The target was the uncharacterized protein MJ0905 from Methanocaldococcus jannaschii.

Target sequence: MSLAFIDPMIIRSLNKSKLRKKILYLLYKMYPHGIYLSEISRRVRSDPSNVLGCLKGMNGRYNGHFSLIELGLVECVERGGVKIYKLTDYGKKIVEVLKDQDSDFIESLRW

Starting minibinder: PPPLSELTPEYEAHIDRLSEAAYEYRLRRRAAGIDEEMDIIRVSDDPDMARAAAFLLAAFGLPPDSTFGEVKRAFDRFRRRVAAQ

All structures and effects on binding were predicted in silico, not measured.

The first design made three replacements in the binder's first helix: S to H at position 19, E to D at position 24 and L to Q at position 27. It outperformed the start in silico and became the template. Binder H19 packed against target L37 and P48, which serine had only grazed, and the shorter D24 kept the salt bridge to target K56. Binder Q27 traded leucine's contact with target M58 for packing on N59 and a hydrogen bond to its backbone. No single replacement could be credited.

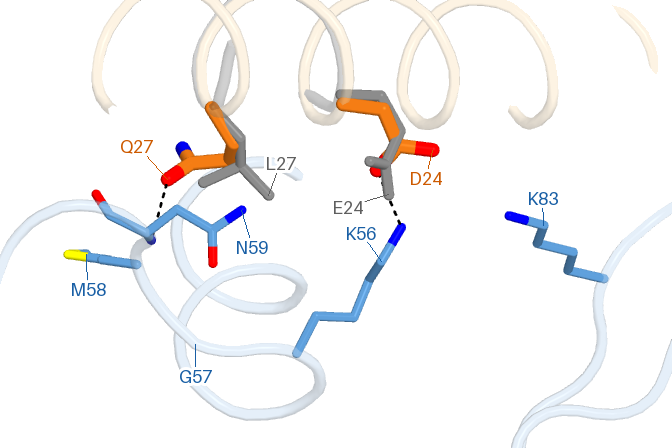
L to Q at position 27 and E to D at position 24 near target K56, M58 and N59, with old side chains gray, new ones orange and target residues blue. These views use one predicted model apiece and draw its polar contacts as dashes; the text counts only contacts that most of the models share.

The second design combined E to G at position 37, M to E at position 38, F to V at position 55 and L to V at position 57. The modelled interaction got stronger, making this the template. Binder M38, in a loop, had brushed target S49, but none of the new residues, in that loop or the second helix, touched the target steadily. Any benefit was probably indirect; elsewhere, binder Y23 shifted its packing from target G53 to K56.

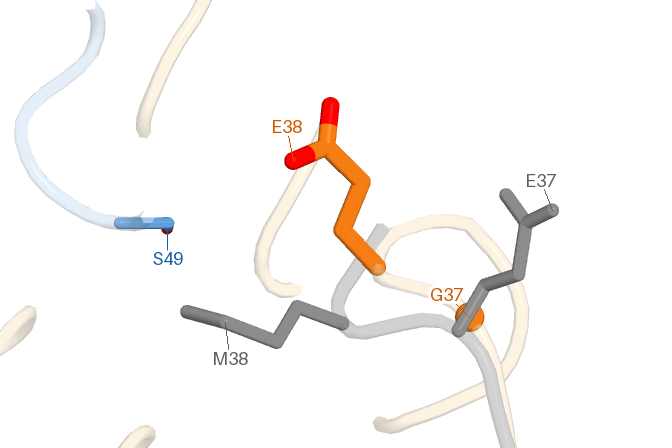
M to E at position 38 and E to G at position 37, with target S49.

Next came E to Y at position 12, E to M at position 20, K to V at position 72 and R to D at position 79. The predicted loss was large. Salt bridges disappeared between binder E12 and target R42, binder E20 and target K56 and K83, and binder K72, in the third helix, and target D47. Binder Y12 and M20 offered packing, and D79 paired with target R42, but these apparently could not make up for the lost charge pairs.

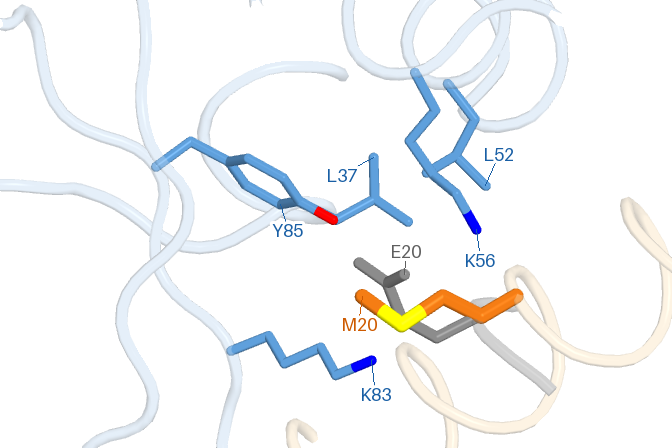
E to M at position 20, among target L52, K56, K83 and Y85.

With D to N at position 16, H to T at position 19 and Q to S at position 27, the binder was far less likely to bind, by the model. Binder N16 kept aspartate's hydrogen bonds to target S38 but not its packing on L37 and S38. Binder T19 no longer reached target P48, and S27 hydrogen-bonded to target N59 without packing there. A looser fit along the helix may have been responsible.

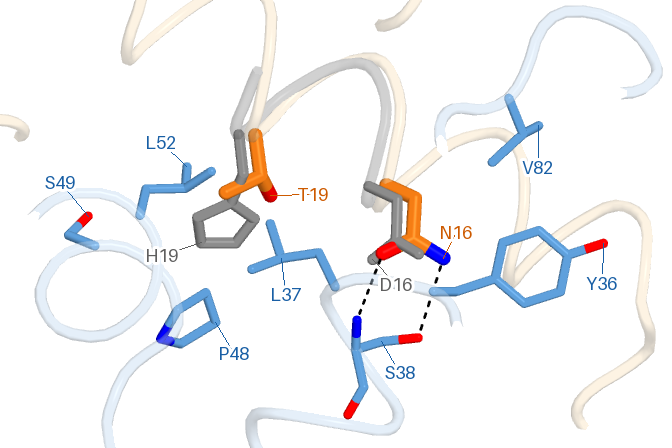
D to N at position 16 and H to T at position 19, facing target L37, S38 and P48.

The fifth design carried D to W at position 16, Y to K at position 23, Q to E at position 27 and R to S at position 79. It underperformed the template by a wide margin in silico. The binder could not be placed reliably, so its new contacts were unknown. Plausibly it missed the hold of D16 on target S38, or the Y23 ring against target L52 and K56.

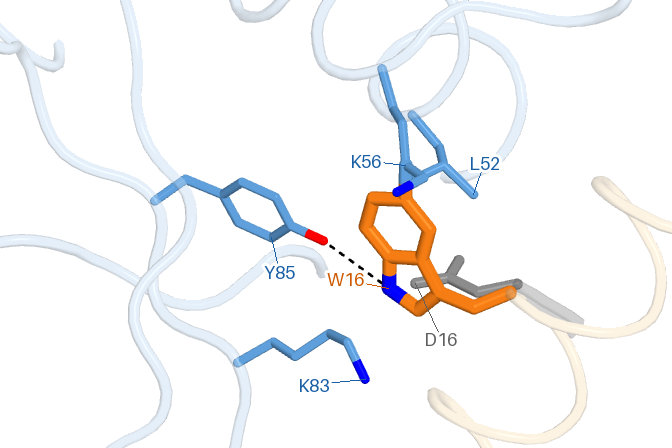
D to W at position 16, with the old binder laid onto the new pose, near target L52, K56, K83 and Y85.

A lone replacement in the first helix, R to Y at position 17, weakened the modelled interaction. Arginine had hydrogen-bonded to the backbone of target G81 and rested on V82. Tyrosine did both and added a hydrogen bond to target E78, so the contacts did not explain the decline.

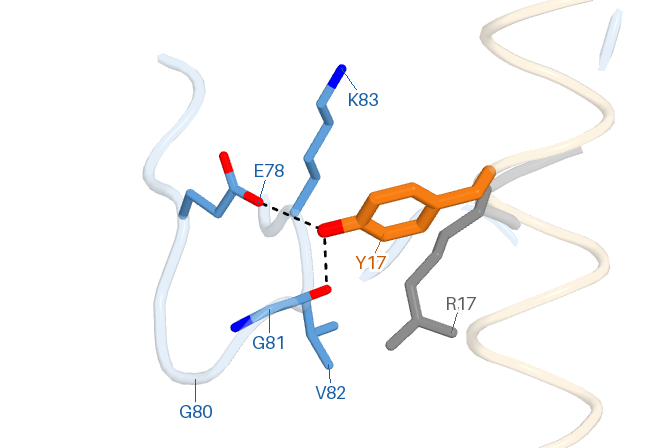
R to Y at position 17, beside target E78, G81 and V82.

The seventh design introduced H to W at position 19, E to V at position 20, Y to S at position 23 and K to R at position 72. A large predicted loss followed, with no trustworthy pose. Valine could not reproduce the salt bridges of binder E20, and serine lacked the aromatic surface of Y23. Either may have mattered, as may the bulk of tryptophan.

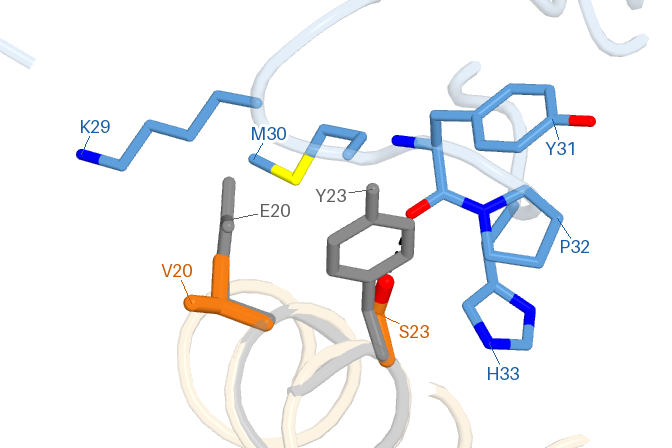
Y to S at position 23 and E to V at position 20, with the old binder laid onto the new pose, near target K29 through H33.

Changing R to M at position 17 left the design less likely to bind, by the model. Methionine only skimmed target G81, losing arginine's hydrogen bond there and its packing on V82. A hydrophobic side chain may have been poorly suited to the edge of this target loop.

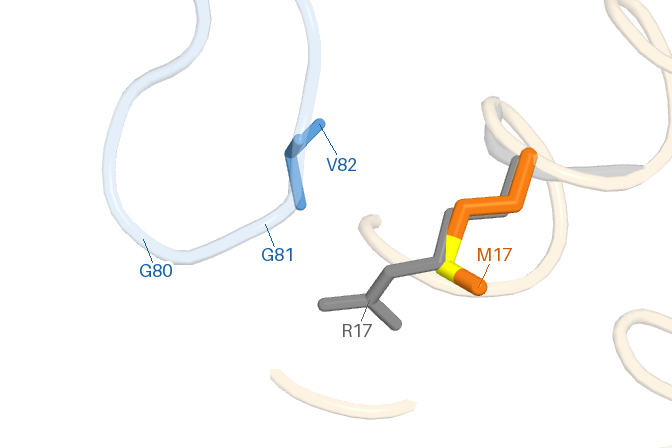
R to M at position 17, next to target G80, G81 and V82.

The ninth design made S to T at position 5, E to A at position 12, E to Q at position 70 and F to Y at position 75. It underperformed in silico. Of the four binder residues, only E12 had engaged the target steadily, through a hydrogen bond to Y36 and a salt bridge to R42. Alanine could form neither, the likeliest cause, though it was not tested alone.

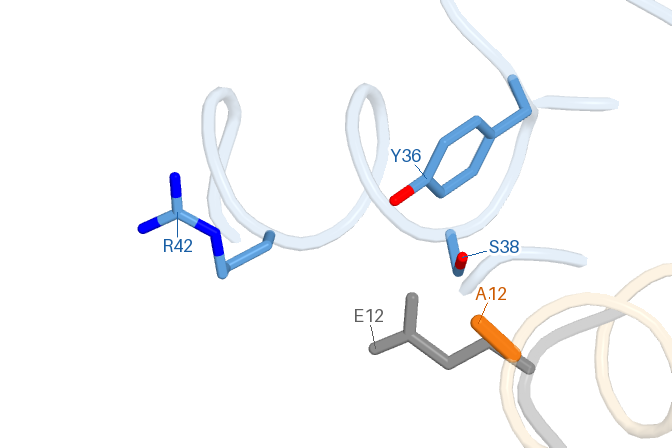
E to A at position 12, opposite target Y36, S38 and R42.

Together, Q to G at position 27, D to E at position 35 and F to T at position 68 left predicted binding about the same, and the template stayed. Glycine gave up most of glutamine's contact with target M58 and N59, while binder E35 and T68 made no lasting contact. Binder Y23 gained hydrogen bonds to the backbone of target G53 and M58, perhaps compensating.

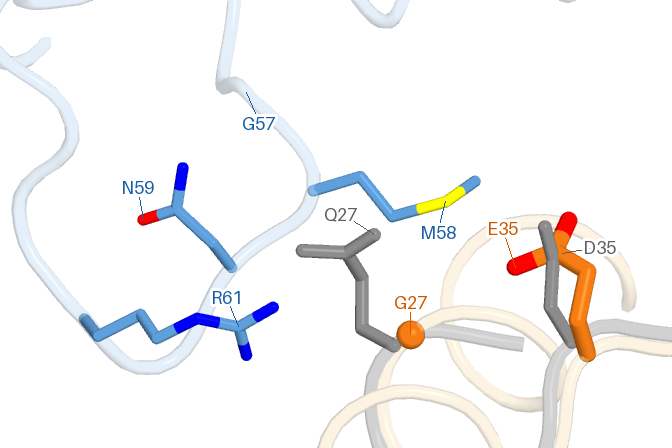
Q to G at position 27 and D to E at position 35, with target M58, N59 and R61.

The loop replacement D to L at position 35 made no clear difference in silico and was not kept. Neither side chain held on to the target, suggesting a tolerant position.

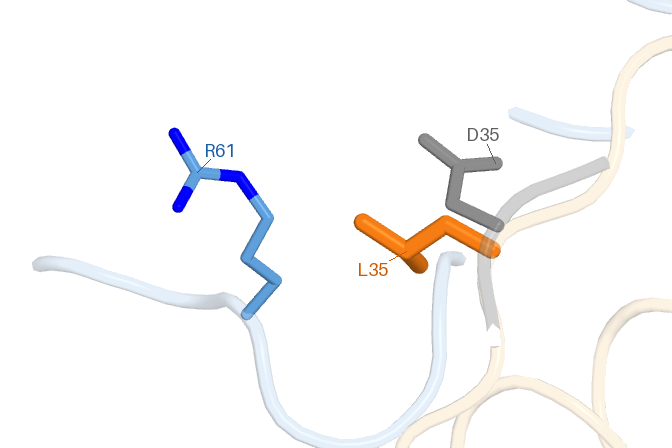
D to L at position 35, with target R61.

The twelfth design, H to Q at position 14, gave a slight predicted gain and became the template. Neither residue at this first-helix position contacted the target consistently. Binder E12 gained a hydrogen bond to target S38 and binder Q27 lost its packing on target M58, shifts that did not clearly explain the result.

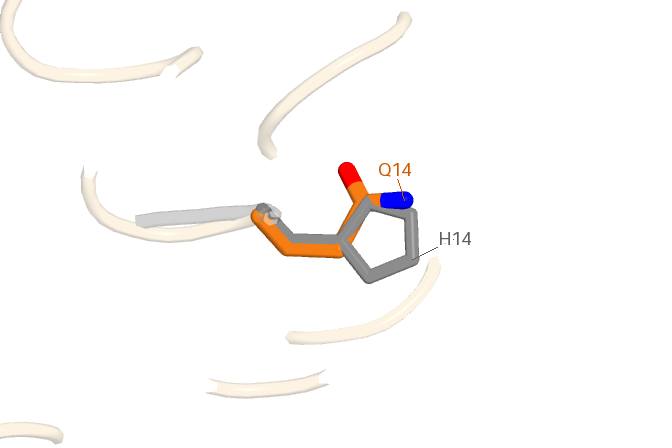
H to Q at position 14, with no target residue close enough to draw.

On that template, R to E at position 17 left the modelled interaction essentially unchanged and was not carried forward. Arginine's hydrogen bonds to the backbone of target G80 and G81 vanished, and glutamate made no steady contact in their place. Those bonds therefore seemed dispensable.

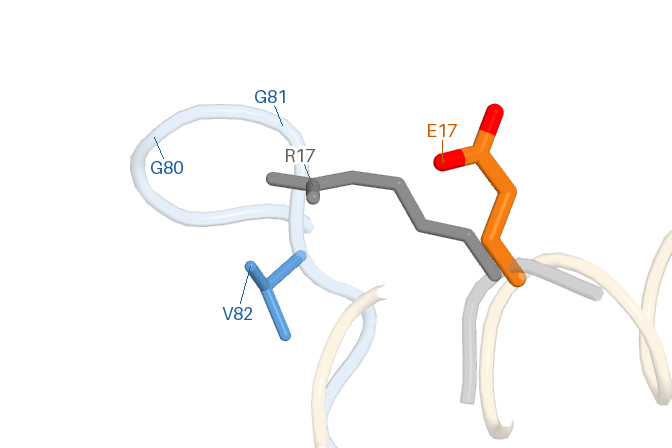
R to E at position 17, near target G80, G81 and V82.

The replacement R to Y at position 17 was then repeated on the newer template, and brought a predicted loss. Tyrosine kept the hydrogen bond to target G81, lost that to G80 and packed on G81 and V82. Since glutamate was tolerated without these contacts, the position seemed to prefer charged side chains over more hydrophobic ones.

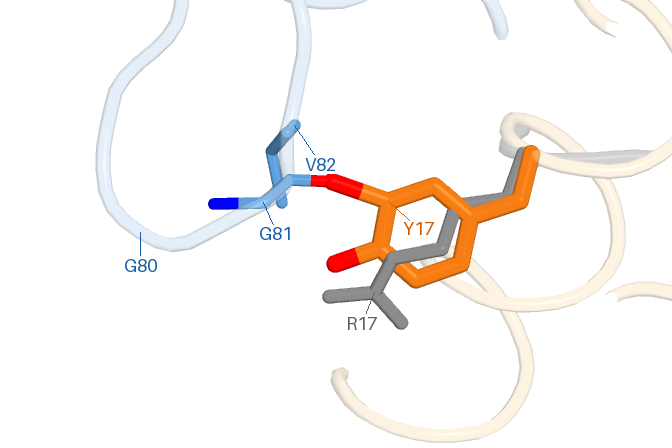
R to Y at position 17, alongside target G80, G81 and V82.

The best design was the twelfth, which had a confidently predicted interface and far outperformed the start in silico. It carried all the replacements of the first two designs, plus H to Q at position 14.

Best sequence: PPPLSELTPEYEAQIDRLHEAAYDYRQRRRAAGIDEGEDIIRVSDDPDMARAAAVLVAAFGLPPDSTFGEVKRAFDRFRRRVAAQ

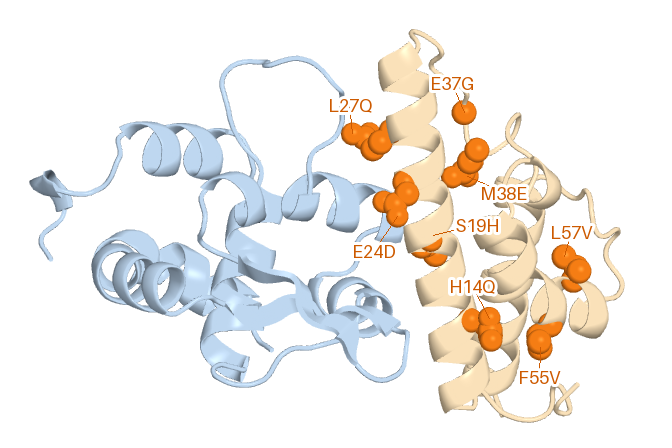
The whole final complex, with the target pale blue, the binder pale orange and side chains that differ from the start as orange spheres.

The predictions favored a binder whose first helix matched the target's charges: acidic E12 facing target R42, E20 engaging target K56, K83 and Y85, and D24 also pairing with K56. From the third helix, basic K72 met target D47. They also favored close packing, with binder D16 fitted and hydrogen-bonded to target S38, the H19 ring spanning target L37 and P48, and aromatic Y23 lying on target L52 and K56. These preferences were inferred from combined replacements, so individual contributions remained uncertain. Binder positions 27 and 35 appeared more forgiving. The model disfavored methionine or tyrosine at position 17, and designs that exchanged charge pairs for nonpolar side chains or removed the rings at positions 19 or 23.